The starting design is a 64-residue helical minibinder, modelled against 30S ribosomal protein S1 from Gimesia chilikensis. All structures and binding effects described here are predictions, and none should be taken as an experimental result.

Target sequence: MHTGDQVTCRITETGSWGAYAETNQEETVFINFNELSWSRIRTTEEVVNVGDRVQLQIMDAPTYERACYLGSLKRVVSAERPDFPEAYQVGSFHQATVERLGRDILFARLPQGPIVGARLPESHRLQPGDQIRVKLTSVDSECNRIIAELTFATADNKTESGAAE

Starting binder sequence: MSREEEIEKALSIVKEIAELNGLDSDYMVEGFKKGDRTLLEFIKSEYKEYKKGYSLILKVFLNR

Predicted starting complex, target first:
């Protein structure tokens, strides 16, 4: 198999971070969680289940550290990534809507766009639906992964007197 | 660092990675303890943000 080949595989194992598959030649292919769909998914099982036969694009051959091929399901379904706004660059500031709060990390949606992850302050009162402002510190449009720093104020902040940080 | 400290640190890293990717961190930790090897392959697929913890995570996984 060569990079770029499209091959039929059977899903042999699913896990939280991706899925393993096998070719008819018993070659092992791993599908990274971020290669399952161009859309944000919560679980691998939303897209594939053990025993499924899927067509994969081969993305990389085995290395001395990784004994399997890397494959993509999303690139077979759609050869091109969705439009990614040019404004989403490292260092840029954006307003986002909180969608979920983990223990130490919030997840928020950028306008018409991807989910961004940011570390929560130790003391916060944020809830889903809140508007926040973020500064992007890492952008990986291929993996639907953006990391940001939460800022305490929007560009049009209200009077700060009487408002704690 | 003691083995108990290594385990706790590795699980903390797994939780952080799960939260950054919008996954249920408790569920991910339980999967890791039960041998969900896909985290290891995910990290090896050159997800550079998480490579710093890989050696510890692998050590704890192999000795679970």
């Amino acid at each position: 198999m060569h990079t770029g080949d499209q091959v039929t595989c059977r899903i042999t194992e699913t896990g939280s971070w991706g899925a393993y598959a096998e070719t008819n030649q018993e070659e092992t292919v791993f599908i990274n969680f971020n290669e399952l769909s161009w859309s944000r998914i919560r679980t691998t099982e939303e897209v594939v289940n053990v025993g499924d036969r899927v067509q994969l694009q081969i993305m990389d051959a085995p290395t001395y550290e990784r004994a399997c091929y890397l494959g993509s399901l999303k690139r077979v379904v759609s050869a091109e990534r969705p439009d990614f706004p040019e404004a989403y660059q490292v260092g840029s500031f954006h307003q986002a809507t909180v969608e979920r709060l983990g223990r130490d990390i919030l997840f928020a949606r950028l306008p018409q766009g991807p989910i961004v992850g940011a570390r929560l302050p130790e003391s916060h009162r944020l809830q889903p639906g809140d508007q926040i402002r973020v500064k992007l510190t890492s952008v990986d449009s291929e993996c639907n992964r953006i990391i940001a720093e939460l800022t305490f104020a929007t560009a049009d902040n209200k009077t700060e007197s009487g408002a704690a940080e | 660092m003691s083995r108990e400290e290594e385990i706790e640190k590795a699980l903390s890293i797994v939780k952080e990675i799960a939260e950054l990717n919008g996954l249920d961190s408790d569920y991910m930790v339980e999967g890791f303890k039960k041998g969900d090897r896909t985290l290891l392959e995910f990290i090896k697929s050159e997800y550079k943000e998480y490579k710093k913890g890989y050696s510890l995570i692998l050590k704890v996984f192999l000795n679970r």

The binder surrounds W17, a tryptophan in a target loop, with I17, A18, L23, M28, T38, L39 and F42. Its D36 and T38 hydrogen-bond to that loop's backbone. Along binder helix 3, R37 forms a salt bridge with target E13, while E41 and S45 hydrogen-bond to target Y20 and N32, respectively.

Every substitution is in the binder. Each trial is made on, and compared with, the best design so far, called the reference.

## Trial 1

Problem: How does V14→L/T38→S/F42→Y, spanning helices 1 and 3, fare?

Solution: It is disfavored by the calculation. L14 reaches target W17 and Y42 adds target F30 and N32, but S38 lacks threonine's contact with target Y20, and binder L23 leaves W17. No single substitution can be blamed yet.

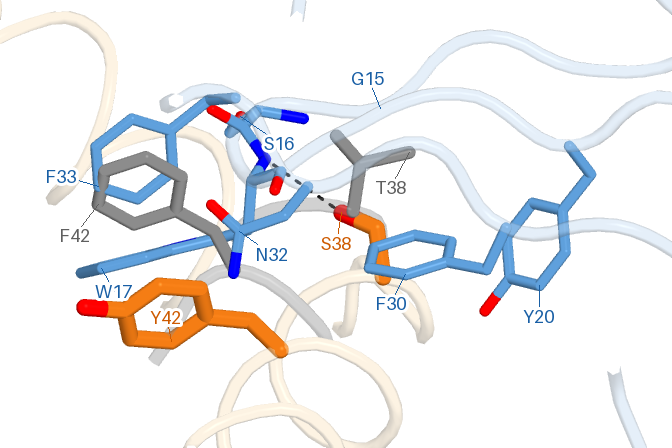
V14→L/T38→S/F42→Y is shown at T38→S/F42→Y near target W17, Y20 and F30, with old side chains gray, new ones orange and target residues blue. Dashes in these pictures mark polar contacts in a single prediction; the discussion ignores those that don't recur across predictions.

## Trial 2

Problem: What does F42→Y do alone?

Solution: The calculation disfavors it. Tyrosine keeps target W17, adds F30 and N32, and hydrogen-bonds to N34, but loses F33. The new bond may not repay the cost of partly burying a hydroxyl.

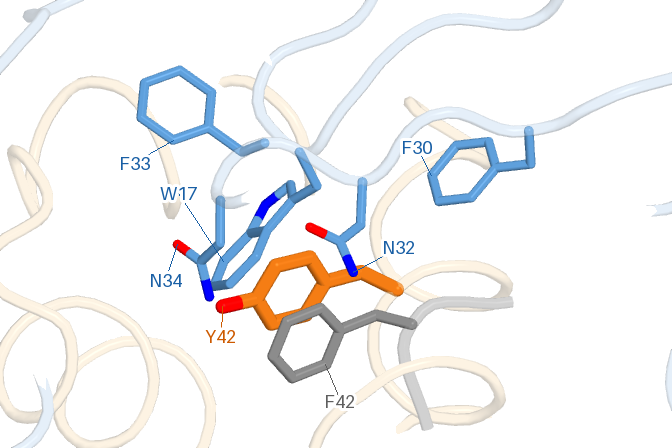
F42→Y beside target W17, F30, N32, F33 and N34.

## Trial 3

Problem: And V14→L alone?

Solution: It is strongly disfavored. Leucine reaches target W17, which valine does not steadily touch, but binder I17 and L23 lose that ring. In this setting, the longer side chain may displace its neighbors.

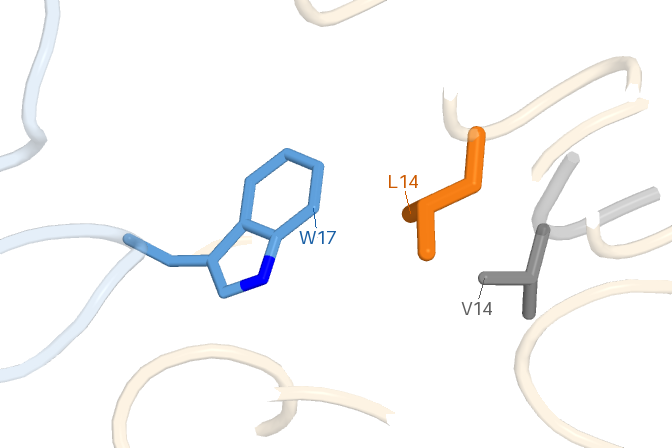
V14→L beside target W17.

## Trial 4

Problem: How does T38→S/F42→Y compare with the reference?

Solution: This pair is disfavored. Serine keeps the hydrogen bonds to the target backbone at S16 and W17 but, lacking a methyl, gives up G15 and Y20. Tyrosine again loses target F33 and bonds to N34, so serine offers no rescue.

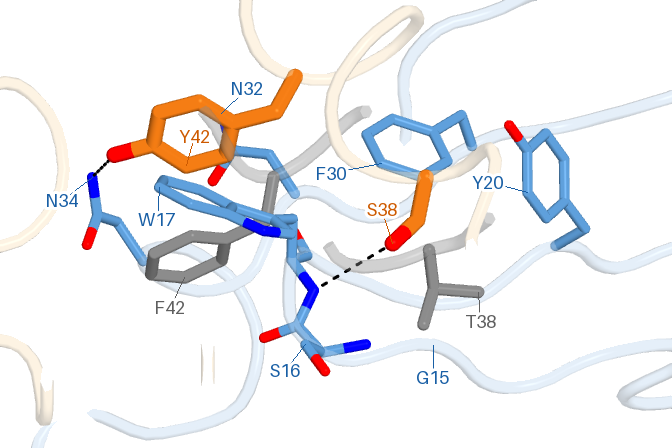
T38→S/F42→Y among target S16, W17, Y20, F30 and N34.

## Trial 5

Problem: What follows from E19→D/G22→K/F42→L, in helix 1, the next loop and helix 3?

Solution: The calculation strongly disfavors it and finds no reliable binding arrangement. Aspartate keeps the negative charge that lay near target D104, lysine replaces a glycine grazing target R40, and leucine removes the ring against target W17 and F33. Any of these could contribute.

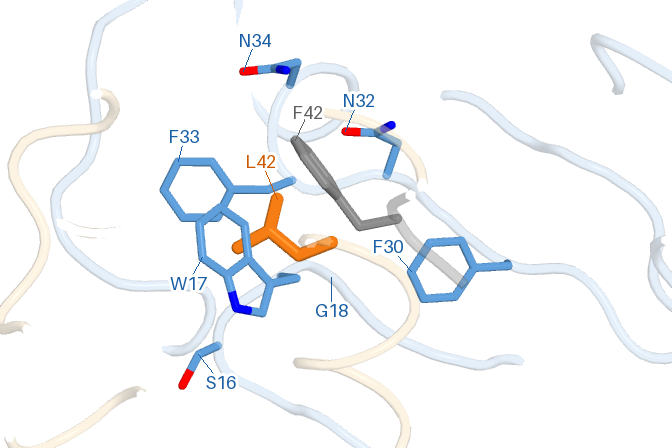
F42→L near target W17 and F33, with the variant overlaid on the earlier pose.

## Trial 6

Problem: What is the effect of E49→T in helix 4?

Solution: It is strongly disfavored, and the model cannot place the binder with confidence. E49 only brushes target I147, so the contacts do not explain the result.

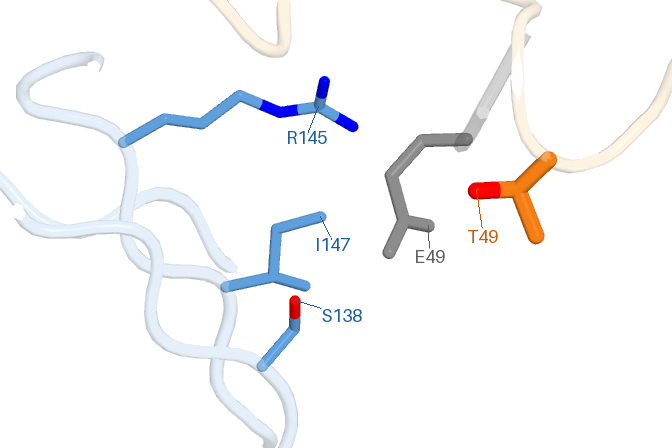
E49→T near target R145 and I147, with the variant overlaid on the earlier pose.

## Trial 7

Problem: How does T38→S/L39→A, shrinking adjacent helix 3 residues, fare?

Solution: It is favored by the calculation and becomes the reference. S38 keeps its bonds to the target backbone, and A39 still touches target W17. The binder shifts: V14 meets W17 as I17 leaves it, while M28 gains a backbone hydrogen bond to W17 and contact with target F33. Smaller side chains may let the tryptophan settle better, though neither is tested alone.

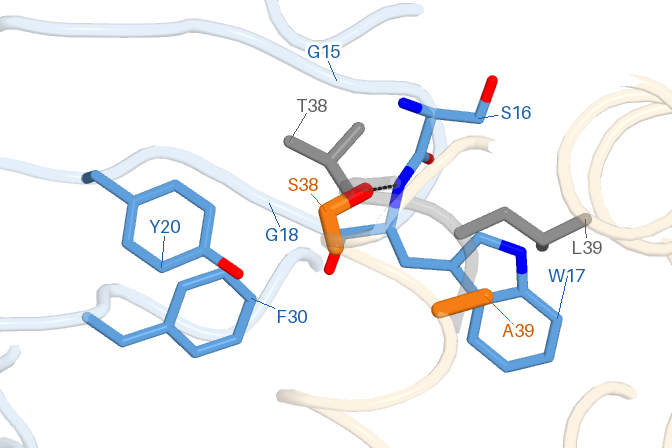
T38→S/L39→A beside target S16, W17 and F30.

## Trial 8

Problem: What does F42→L do on the new reference?

Solution: The calculation strongly disfavors it, leaving the binder's placement uncertain. F42 lies against target W17, F30 and N32. Leucine is also hydrophobic, so the broad, flat ring is probably what this aromatic patch needs.

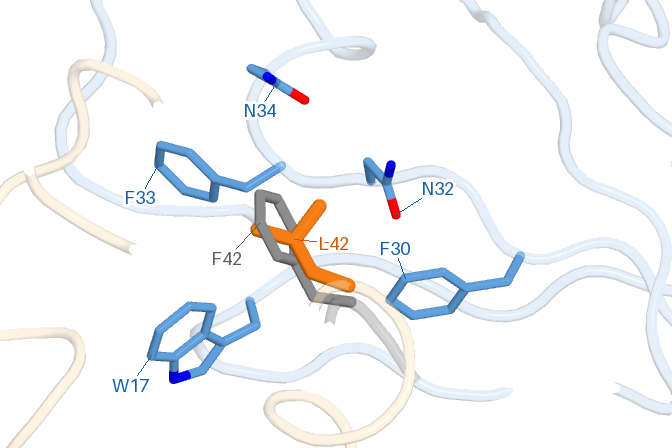
F42→L near target W17, F30 and N32, with the variant overlaid on the earlier pose.

## Trial 9

Problem: How does L23→I/D36→V/E41→Q, in the loops and helix 3, compare?

Solution: It is strongly disfavored, with no dependable complex. Valine cannot reproduce D36's side-chain hydrogen bonding at target S16. Glutamine neutralizes the group bonded to target Y20, and isoleucine reshapes the residue touching target F33. Their effects cannot be separated.

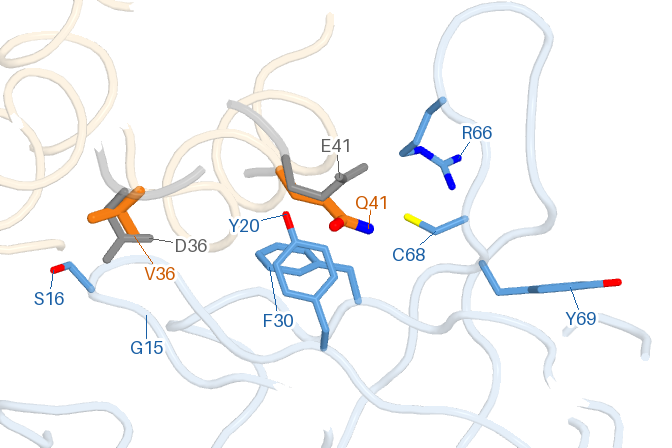
D36→V/E41→Q near target S16, Y20 and F30, with the variant overlaid on the earlier pose.

## Trial 10

Problem: What comes of V14→E/A39→L?

Solution: The pair is strongly disfavored, and no trustworthy pose emerges. Both positions touch target W17 in the reference. A charge beside the ring may be costly, as may restored bulk at position 39.

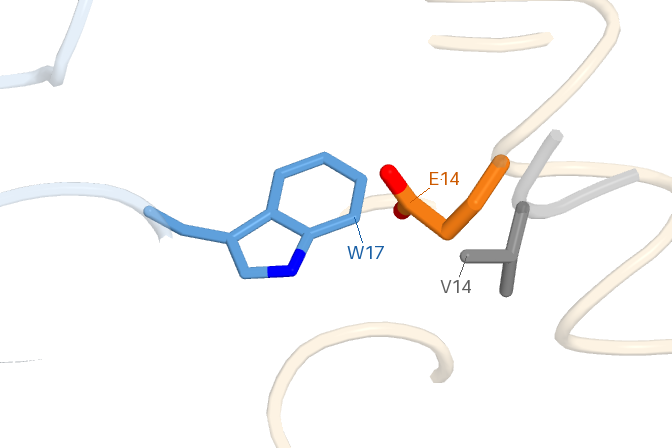
V14→E near target W17, with the variant overlaid on the earlier pose.

## Trial 11

Problem: How does M28→V/E41→L, in helices 2 and 3, fare?

Solution: The calculation strongly disfavors it. V28 loses methionine's reach to target F33 and the backbone bond to W17. L41 still touches target Y20 but cannot hydrogen-bond to it. The binder shifts, and new bonds to target R42 and R145 apparently fail to compensate.

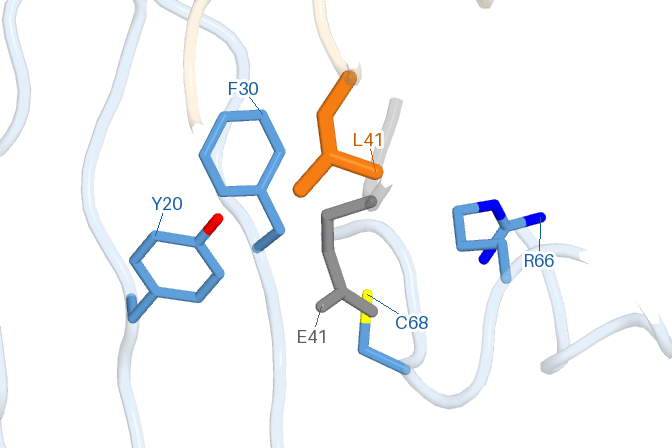
E41→L beside target Y20, F30, R66 and C68.

## Trial 12

Problem: What happens when G31→W in helix 2 accompanies F42→L?

Solution: The combination is strongly disfavored, with no well-defined placement. Tryptophan could crowd target S16, which glycine just grazes, but F42→L alone already gives this outcome.

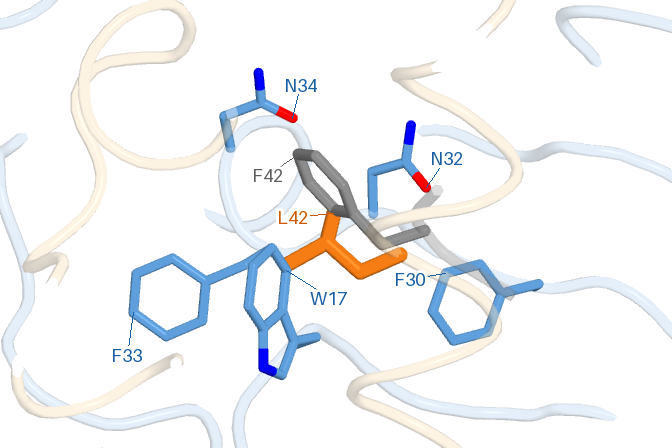
F42→L near target W17, F30 and N32, with the variant overlaid on the earlier pose.

## Trial 13

Problem: How does V14→L/L20→E/E49→T, in helices 1 and 4, compare?

Solution: It is favored by the calculation, and all three substitutions carry forward. L14 touches target W17 as valine did, binder I17 regains that ring, and binder Y27 bonds to the backbone of target T44, although F42 loses target F30. Positions 20 and 49 have no steady target contact before or after.

V14→L and E49→T were each strongly disfavored on the starting design. Their effects seem to depend on context, perhaps the shifted pose or E20.

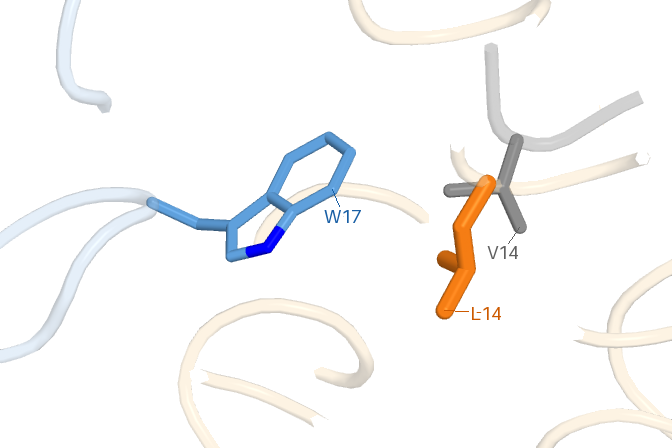
V14→L beside target W17.

## Trial 14

Problem: What does G53→S in helix 4 do?

Solution: The calculation favors it, making it the new reference. Neither residue steadily touches the target, so contacts give no explanation. Replacing a flexible glycine may stabilize the helix.

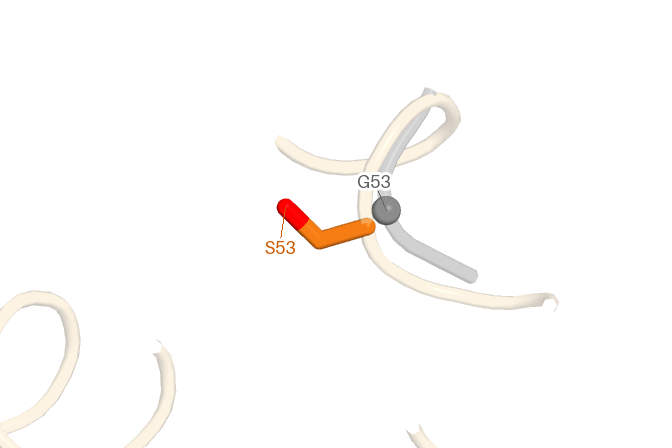
G53→S, with no target residue close enough to draw.

## Trial 15

Problem: How does K44→Q in helix 3 fare?

Solution: It is strongly disfavored. Glutamine keeps the contact with target R66 and adds a hydrogen bond to the backbone of E65, so the contacts do not account for the loss. Lysine's positive charge near that acidic target residue may matter.

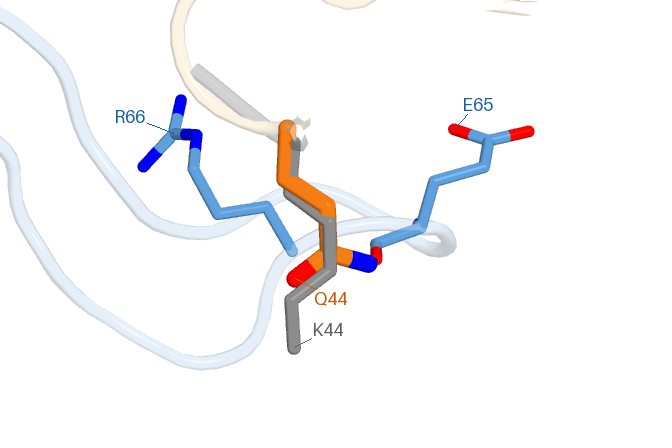
K44→Q beside target E65 and R66.

## Trial 16

Problem: What follows from L23→A/Y27→M/S45→N, in a loop and helices 2 and 3?

Solution: The calculation strongly disfavors this set. A23 still touches target F33, and N45 keeps the bond to target N32 while adding one to R66. M27 retains target T43 but loses S16, F33 and the bond to T44, and binder M28 loses its backbone bond to S16. Removing the tyrosine is a plausible cause, though it is not isolated.

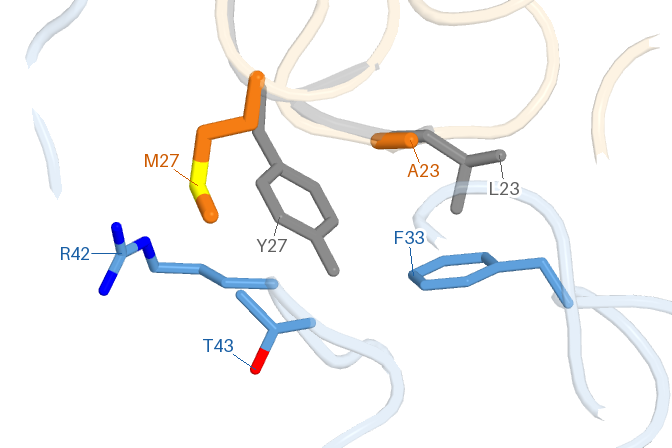
L23→A/Y27→M near target F33, R42 and T43, with the old binder overlaid on the new pose.

## Trial 17

Problem: What is the effect of Y47→D in helix 4?

Solution: It is disfavored. Tyrosine rests against target E65, whereas aspartate makes no steady contact, being shorter and perhaps repelled by the like charge. A new backbone bond from binder G22 to target R40 does not offset the change.

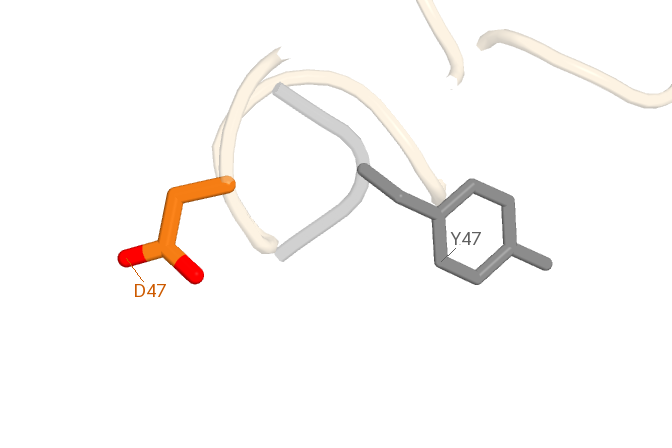
Y47→D, with the old binder overlaid on the new pose and no target residue close enough to draw.

## Trial 18

Problem: How does E41→H/F42→P in helix 3 compare?

Solution: It is strongly disfavored, and the model settles on no convincing complex. The substitutions remove the carboxylate bonded to target Y20 and the ring against target W17 and N32. Proline probably also distorts the helix.

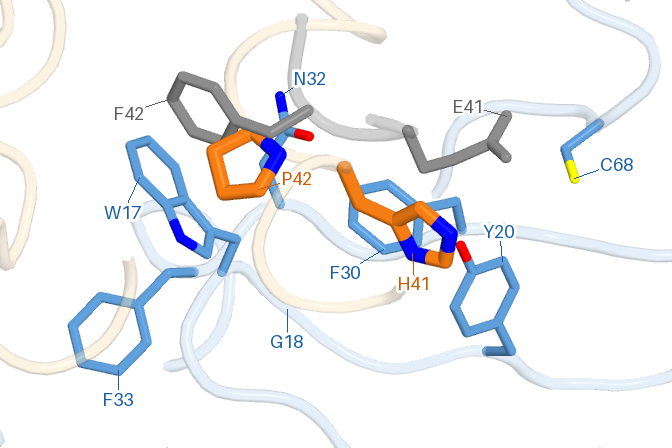
E41→H/F42→P near target W17, Y20 and N32, with the variant overlaid on the earlier pose.

## Trial 19

Problem: What comes of E20→V/M28→P/A39→I, across helices 1 to 3?

Solution: The calculation strongly disfavors it. Position 20 stays clear of the target, and I39 still touches target W17. P28 keeps W17 contact but loses target S16, F33 and the backbone hydrogen bonds. Binder Y27 loses F33 and trades its bond to target T44 for one to E45. Proline may disrupt helix 2, though the other substitutions could contribute.

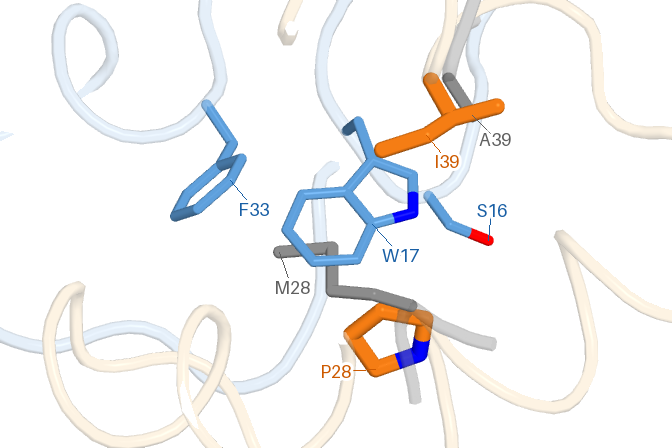
M28→P/A39→I beside target S16, W17 and F33.

## What the target wants

The best design is the reference from trial 14, carrying V14→L/L20→E/T38→S/L39→A/E49→T/G53→S. The calculation strongly favors it over the start and models its interface with confidence.

Final binder sequence: MSREEEIEKALSILKEIAEENGLDSDYMVEGFKKGDRSALEFIKSEYKTYKKSYSLILKVFLNR

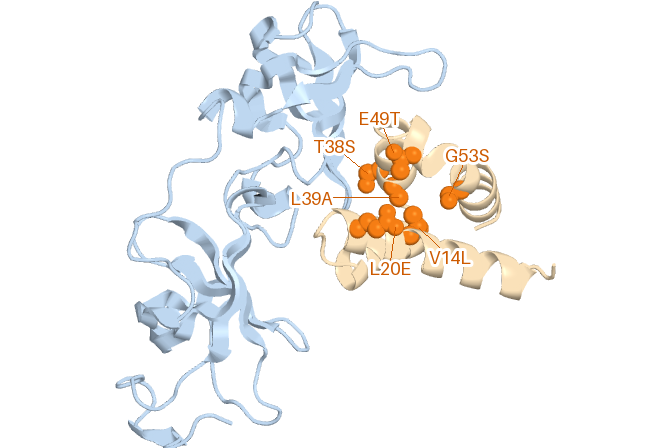
The whole final complex, with the target pale blue, the binder pale orange and side chains that differ from the start as orange spheres.

The predictions favor a fitted, largely hydrophobic pocket for target W17, made from binder L14, I17, M28, the small S38/A39 pair and F42. Position 42 has the clearest preference, with phenylalanine favored over both tyrosine and leucine. Binder L23, Y27 and M28 cover neighboring target F33.

Around this core, the favored design keeps polar partners: D36 and S38 for the target's S16–W17 loop, Y27 for the T44 backbone, R37 for E13, E41 for Y20 and S45 for N32. These roles rest on modelled contacts and, where tested, on combined substitutions. Single substitutions support binder K44 and Y47 beside target E65 and R66, and serine over glycine at binder position 53, away from the interface.

The predictions weigh against losing the ring at binder position 42, the lysine at 44, or the tyrosine at 47 to an acid. Less conclusively, they discourage charge at 14, renewed bulk at 39 and proline in the contacting helices. An added hydrogen bond does not ensure better predicted binding, and a substitution disfavored in one design can belong to a favored combination in another.